Target, an ASPIC/UnbV domain-containing protein from Thermoanaerobaculum (possibly a single domain of it): MKGYREVKVTLTGKRITCDPDPAVLYYKAGPDCVRFTFPGIPKNVDSVVIRWKDGQRPLFAGMGSAPSSVGSHLPDLITQGNCQVDGRYPYAVELYDAHGQLVAEVDPEVENQGDPP

Starting binder, a 120-residue nanobody: EVQLAESGGGLVEPGGSLRLSCAASGRTSSIFLMGWGRQAPGKQRELVATIRSDGSTYYVDSVKGRFTISRDNAKNTVYLQMNSLKPEDTAVYYCNAFYRRGGFVVPRSWGQGTQVTVSS

The two are predicted to dock like this:
Amino acid sequence: MKGYREVKVTLTGKRITCDPDPAVLYYKAGPDCVRFTFPGIPKNVDSVVIRWKDGQRPLFAGMGSAPSSVGSHLPDLITQGNCQVDGRYPYAVELYDAHGQLVAEVDPEVENQGDPP
Amino acid sequence: EVQLAESGGGLVEPGGSLRLSCAASGRTSSIFLMGWGRQAPGKQRELVATIRSDGSTYYVDSVKGRFTISRDNAKNTVYLQMNSLKPEDTAVYYCNAFYRRGGFVVPRSWGQGTQVTVSS
Repeated sequence: MKGYREVKVTLTGKRITCDPDPAVLYYKAGPDCVRFTFPGIPKNVDSVVIRWKDGQRPLFAGMGSAPSSVGSHLPDLITQGNCQVDGRYPYAVELYDAHGQLVAEVDPEVENQGDPP
Repeated sequence: EVQLAESGGGLVEPGGSLRLSCAASGRTSSIFLMGWGRQAPGKQRELVATIRSDGSTYYVDSVKGRFTISRDNAKNTVYLQMNSLKPEDTAVYYCNAFYRRGGFVVPRSWGQGTQVTVSS
């Protein structure tokens, strides 16, 4: 693992913003993984799903969590492994309330490449 | 991982009843919320009812008073009793579960779905 690209996930009304989007990874030079943080996410959001839309070759082997680095009630989510294949890898961020109702959803991307241009 | 298996769908006349079942297997101890969604042709999947591990329930307005969600913790099975069925209830019904894995990661599972058709 060669470090993390932080993606800050914020919610204003019903609009999710992921910063940056795309999240750019350099699997040779680093960073080669993503760390999602949830600064200022409202307390009515109970859970988060990160859903990768990979084809036959998933970008990451898995995802773990860590205590929030930004004072959120939601933990940081951290990807594990990088397939080391150039490409654009779409995903969804889905925010749910305590009843399991979808609060908001967005479809950002990861751009994966070996080295900086 | 959590696997979900739905059953109990079928064809029923308006005003009739059906009972759906969803059996969970795998890492079921980490489940904190189970429920049912449905998707009619040409429509988005919508939430129907959920039950948390503490037994609290939630229903969307269109099914309140007609549908009842319940859970058999010993069998890791969730039921949806559907009474006073209407043609508008026609859809594929999907079980879902929210669970924690590897600390506080909240993946979600969906089953294969079971068809409910309300038609005369």

The site combines a target loop, A98 to Q101, with neighbouring strands that carry S47 and Y96. Around that loop, binder T50 and R52 (CDR2) hydrogen-bond to the backbone of H99 and A98, Y58 (CDR2) rests on H99, L33 (CDR1) on G100, and framework L47 on Q101. R52 also forms a salt bridge with target D46. From CDR3, F98 lies against target Y96 and G100, V106 against S47, and R108 against Y96.

Numbering runs sequentially along each chain rather than following an antibody scheme, and every change is to the binder. All structures and binding effects here are computed, not measured.

## Mutant 1: F98L+V106I

Together, these CDR3 changes are expected to reduce affinity greatly. The ring of binder F98 covers target Y96 and G100, while V106 meets target S47. Leucine gives up the flat aromatic face, isoleucine adds bulk, and the mutant has no reliable docked position. Either change could be responsible.

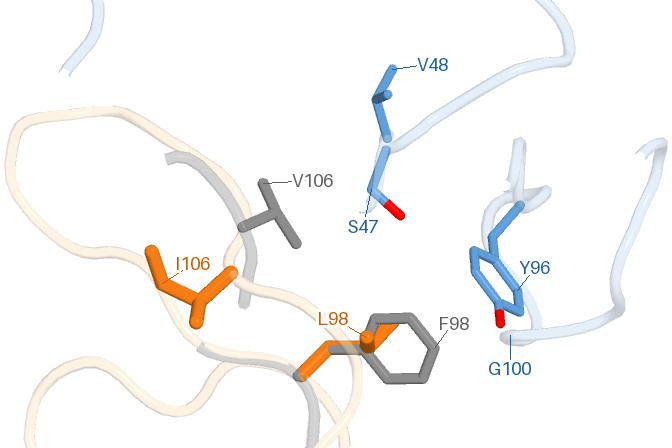
F98L+V106I laid onto the earlier pose near target S47, V48, Y96 and G100, with old side chains gray, new ones orange and target residues blue. In every panel, a dashed line is a polar contact in that particular model; the description keeps to bonds found in a majority of the models.

## Mutant 2: F32R

F32R, in CDR1, is expected to reduce affinity. The phenylalanine only grazes target D46 and S47, whereas arginine makes a salt bridge with D46 and a hydrogen bond to S47. However, the binder shifts, and its R52 loses its own bridge to D46. The new arginine appears to displace an existing interaction, which could cancel what it adds.

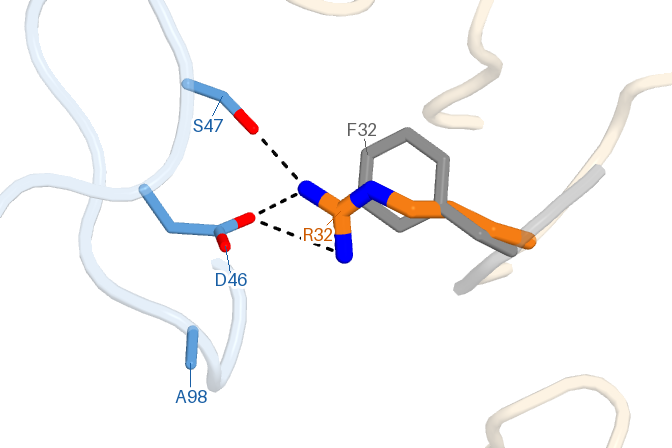
F32R beside target D46, S47 and A98.

## Mutant 3: L33F

A large drop in affinity is expected from L33F. Binder L33 sits against target G100, and with phenylalanine there the model cannot place the nanobody with confidence. Glycine has no side chain and lets a partner come close to the backbone, so a rigid ring may not fit where leucine does.

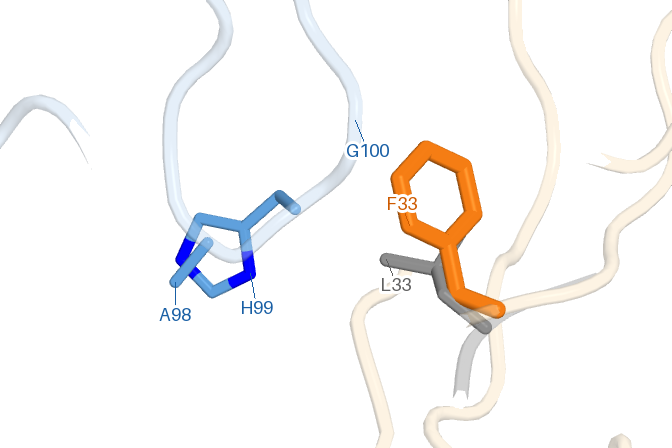
L33F next to target A98, H99 and G100.

## Mutant 4: R52S

R52S is expected to reduce affinity sharply. The long CDR2 arginine reaches both the carboxylate of target D46 and the backbone of target A98. Serine is uncharged and probably too short for either job, and no dependable binding arrangement emerges.

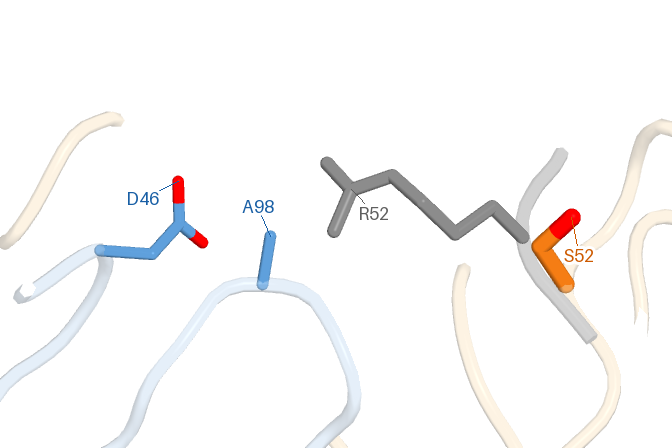
R52S with target D46 and A98.

## Mutant 5: T50I

With T50I, expected affinity falls steeply. Binder T50 lies against target H99 and hydrogen-bonds to its backbone. Isoleucine keeps threonine's branched shape but trades the hydroxyl for a larger, nonpolar group. The docking becomes uncertain, plausibly because a backbone polar group is left without a partner in a tighter space.

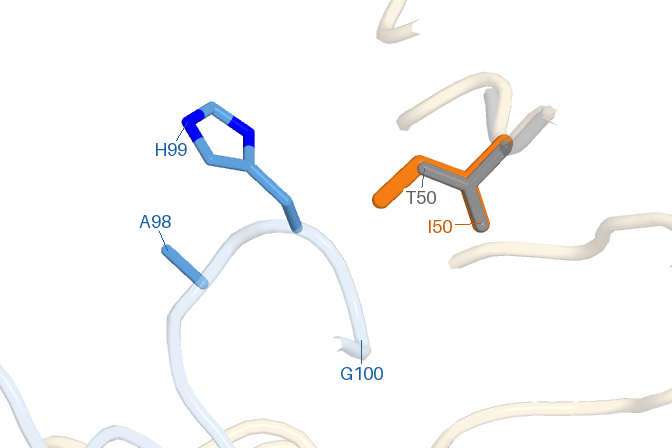
T50I laid onto the earlier pose by target A98, H99 and G100.

## Mutant 6: Y58N

Y58N is expected to reduce affinity by a wide margin. The CDR2 tyrosine offers a broad surface to the imidazole of target H99. Asparagine is small and polar, unlikely to cover the histidine as well, and the model finds no convincing complex.

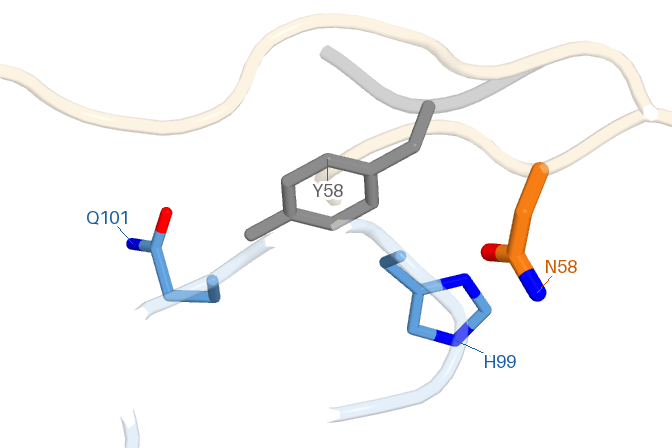
Y58N near target H99 and Q101.

## Mutant 7: Y58L

Leucine at the same position is also expected to reduce affinity greatly. It supplies a nonpolar side chain in place of the tyrosine that rests on target H99, yet the binder again fails to settle. Hydrophobicity alone seems insufficient, so tyrosine's reach, flat ring or hydroxyl may matter.

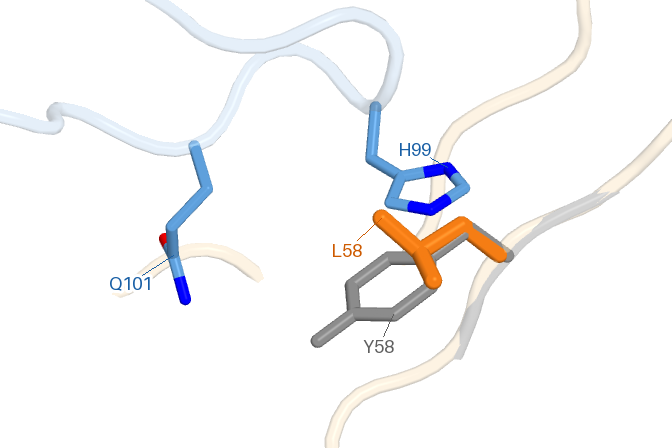
Y58L laid onto the earlier pose near target H99 and Q101.

## Mutant 8: L33T+V106W

This pair is expected to bring a severe loss of affinity. Threonine shortens the binder side chain that meets target G100, while tryptophan puts a large double ring where valine meets target S47. No trustworthy placement remains. A gap at one spot or crowding at the other could explain it.

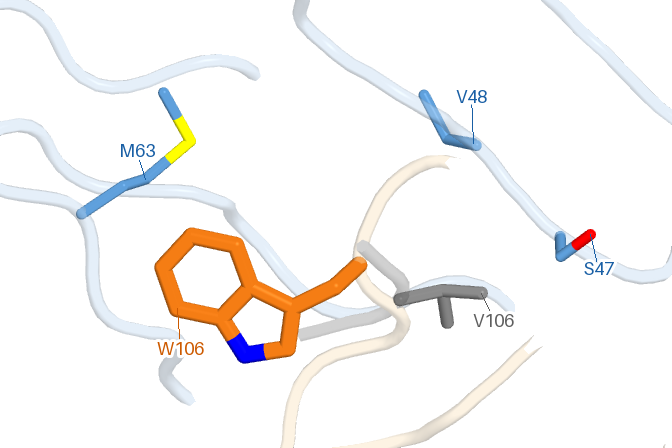
V106W laid onto the earlier pose beside target S47, V48 and M63.

## Mutant 9: L33W+Y58F

Expected affinity is far lower for L33W+Y58F, and the binder's position is left unresolved. Phenylalanine removes only the hydroxyl from the ring facing target H99, whereas tryptophan adds considerable bulk against target G100. The result with L33F makes tryptophan the likelier cause, though this pair cannot separate them.

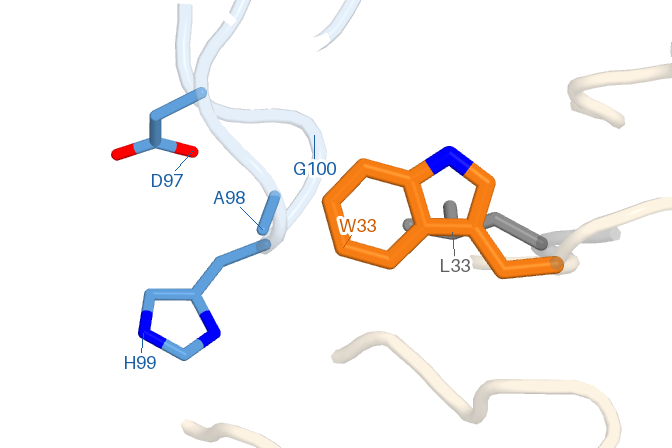
L33W laid onto the earlier pose by target D97, A98, H99 and G100.

## Mutant 10: R52K

R52K is expected to reduce affinity, though less than R52S. Lysine keeps the positive charge but only brushes target A98, losing both the backbone hydrogen bond and the salt bridge to target D46. Charge alone is apparently not enough. Arginine's longer reach and flat guanidinium group, which donates hydrogen bonds in several directions, probably suit this spot better.

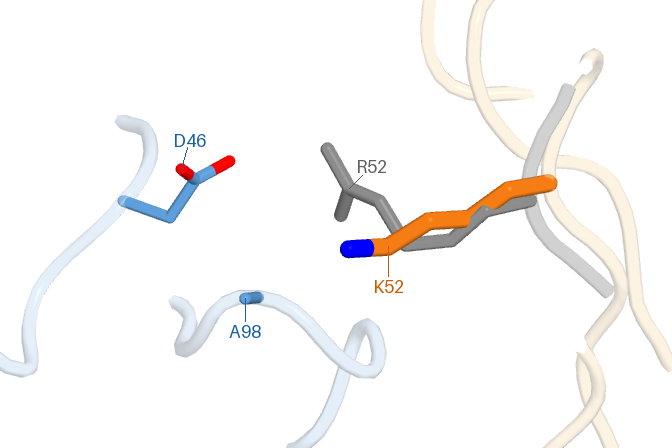
R52K with target D46 and A98.

## Mutant 11: R52F

A major reduction in affinity is expected for R52F. Phenylalanine is large, but it can neither pair with target D46 nor donate a hydrogen bond to the backbone of target A98 as arginine does. The model yields no credible docking, which suggests that bulk cannot replace polar chemistry here.

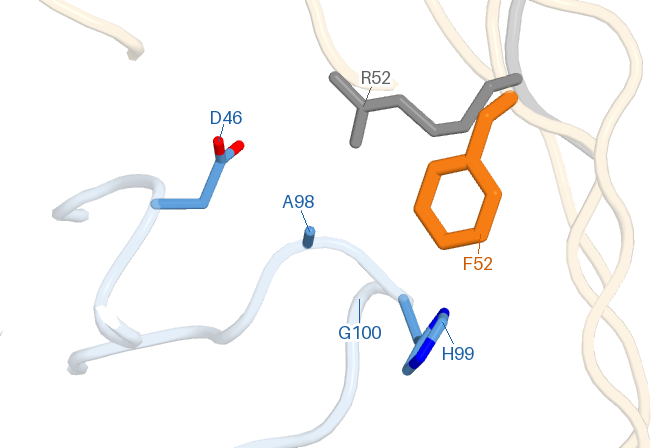
R52F laid onto the earlier pose near target D46, A98, H99 and G100.

## Mutant 12: F32G

F32G is expected to reduce affinity strongly, with no well-defined complex. The phenylalanine's faint contact with target D46 and S47 does not explain so large an effect. It may help shape CDR1, which flexible glycine would do poorly.

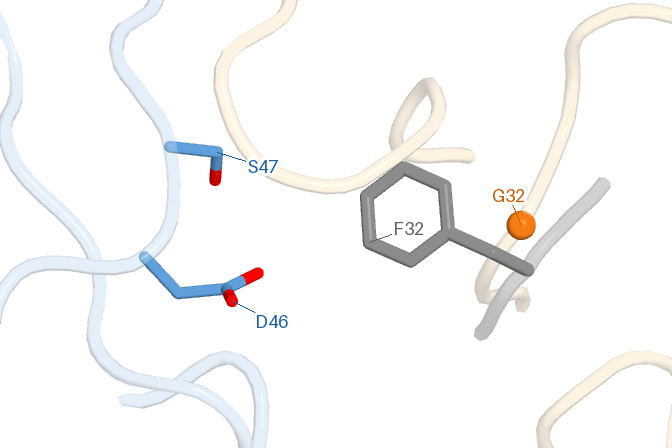
F32G beside target D46 and S47.

## Mutant 13: R52F+V105A

Combining R52F with V105A in CDR3 is expected to reduce affinity greatly. Binder R52 again gives up its bonds to target D46 and A98, and alanine trims a valine that only skims target M63. The docking stays uncertain. Since R52F does this alone, little is learned about V105A beyond its offering no rescue.

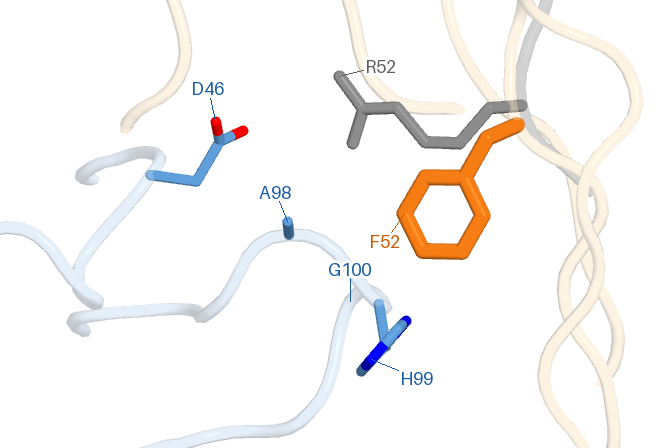
R52F laid onto the earlier pose, with target D46, A98, H99 and G100.

## Mutant 14: F104T+R108M

These CDR3 changes are expected to enhance affinity. Binder F104 has only glancing contact with target S65 and L77, but the smaller threonine nestles against M63, G64 and L77, perhaps because it lets the loop approach the strands. Methionine keeps arginine's contact with target Y96, so that packing does not seem to need a charge. Neither change can be credited separately. Both are carried forward in the best design so far.

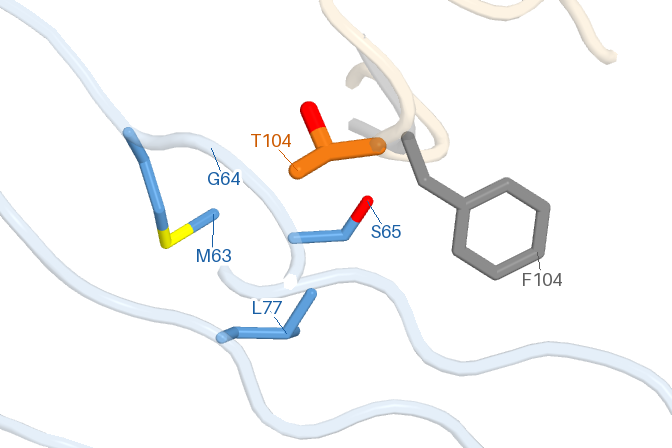
F104T by target M63, G64, S65 and L77, with the old binder laid onto the new pose.

## Mutant 15: L33N+Y58S

Against the updated design, L33N+Y58S is expected to reduce affinity drastically. Binder L33 now touches target H99 as well as G100, and Y58 still rests on H99. Both become small polar residues, and the nanobody can no longer be placed reliably. Stripping nonpolar cover from the target loop is a likely cause, although the share of each change is unknown.

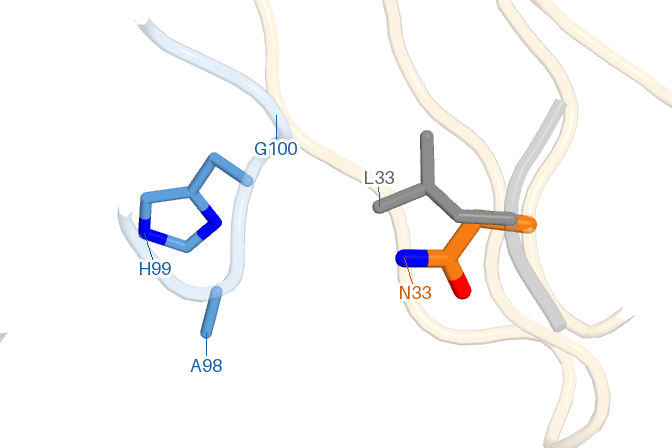
L33N laid onto the earlier pose next to target A98, H99 and G100.

## Mutant 16: Y58T+V106Y

Much lower affinity is expected for Y58T+V106Y. Threonine removes the ring from target H99, while tyrosine enlarges a valine that, in the best design so far, just grazes target V49. No clear binding mode is found. Earlier losses at binder position 58 suggest that Y58T could suffice, leaving the effect of V106Y open.

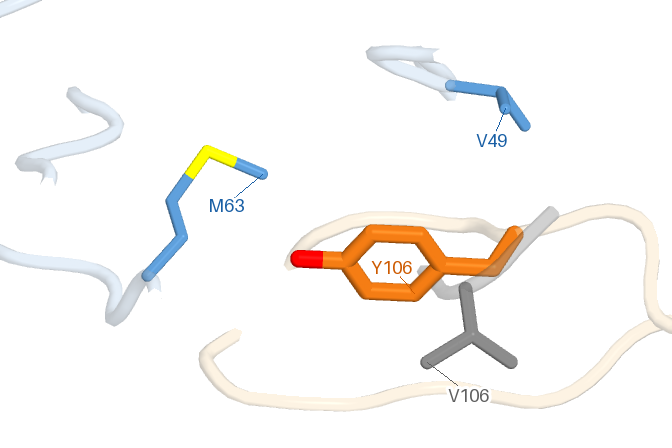
V106Y laid onto the earlier pose near target V49 and M63.

## Mutant 17: P107L

P107L, in CDR3, is expected to enhance affinity greatly. The leucine itself has less contact with target V49 than the proline did, and the gains appear among its neighbours. Binder T104 now hydrogen-bonds to target S65, V105 presses against M63, and M108 makes a backbone hydrogen bond to R51. Proline's ring restricts the backbone, so removing it probably frees CDR3 to lie more closely along the strands. P107L joins F104T+R108M in the best design so far.

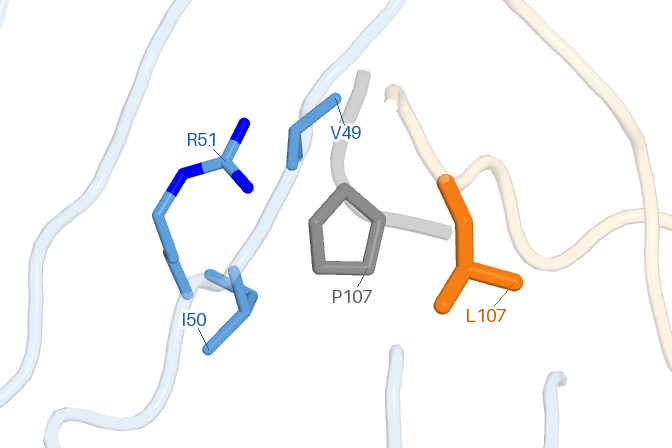
P107L beside target V49, I50 and R51.

## Mutant 18: Y58Q+F98L

Y58Q+F98L is expected to reduce affinity substantially. It removes the binder's rings from target H99 and from Y96 and G100. The nanobody adopts a different orientation, in which neither new residue keeps a lasting contact with the target. The improved CDR3 evidently cannot make up for the pair, and either change may be responsible.

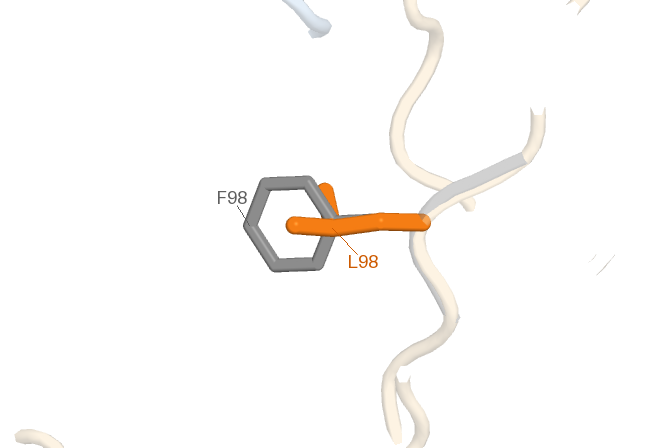
F98L with the old binder laid onto the new pose, where no target residue is close enough to be drawn.

## Mutant 19: Y58F

Y58F is expected to leave affinity essentially unchanged. Phenylalanine rests on target H99 just as tyrosine does, suggesting that the ring matters and the hydroxyl is dispensable. This also supports L33W as the problem in mutant 9, although that had a different CDR3. With no clear gain, Y58 stays.

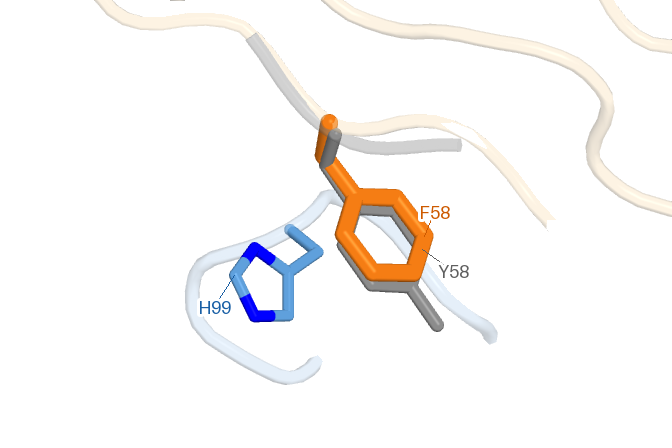
Y58F against target H99.

## What this target wants from a binder

The best design overall is mutant 17, which carries F104T+P107L+R108M. It has a confidently modelled interface and is expected to bind far more strongly than the starting nanobody.

Final sequence: EVQLAESGGGLVEPGGSLRLSCAASGRTSSIFLMGWGRQAPGKQRELVATIRSDGSTYYVDSVKGRFTISRDNAKNTVYLQMNSLKPEDTAVYYCNAFYRRGGTVVLMSWGQGTQVTVSS

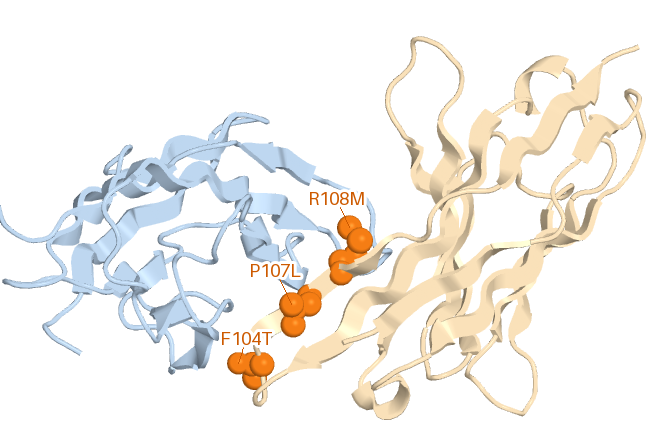
The final complex, with the target pale blue, the binder pale orange and the side chains that differ from the start as orange spheres.

At the target's A98 to Q101 loop, the predictions favor keeping the original contacts. Binder T50 supplies a small hydrogen-bonding side chain for the H99 backbone, and R52 reaches the A98 backbone, though its salt bridge to D46 is not seen in the final model. Binder position 58 needs an aromatic ring against H99, either tyrosine or phenylalanine. Binder L47 covers target G100 and Q101, and F98 covers Y96 and G100. F98 and V106, which meets target S47, are sensible to keep, although they were only changed in pairs.

Along the target's strands, the predictions favor a CDR3 able to lie close. That means small, polar T104 at target S65, nonpolar V105 over M63 to S65, leucine in place of proline at 107, and M108 against Y96 with its backbone bonded to R51.

The predictions argue against replacing binder R52, even with lysine, putting isoleucine at 50, losing the ring at 58, or placing a bulky aromatic at 33. They also favor leaving F32 alone despite its light contact, since glycine unsettles the complex and arginine seems to compete with R52 for target D46.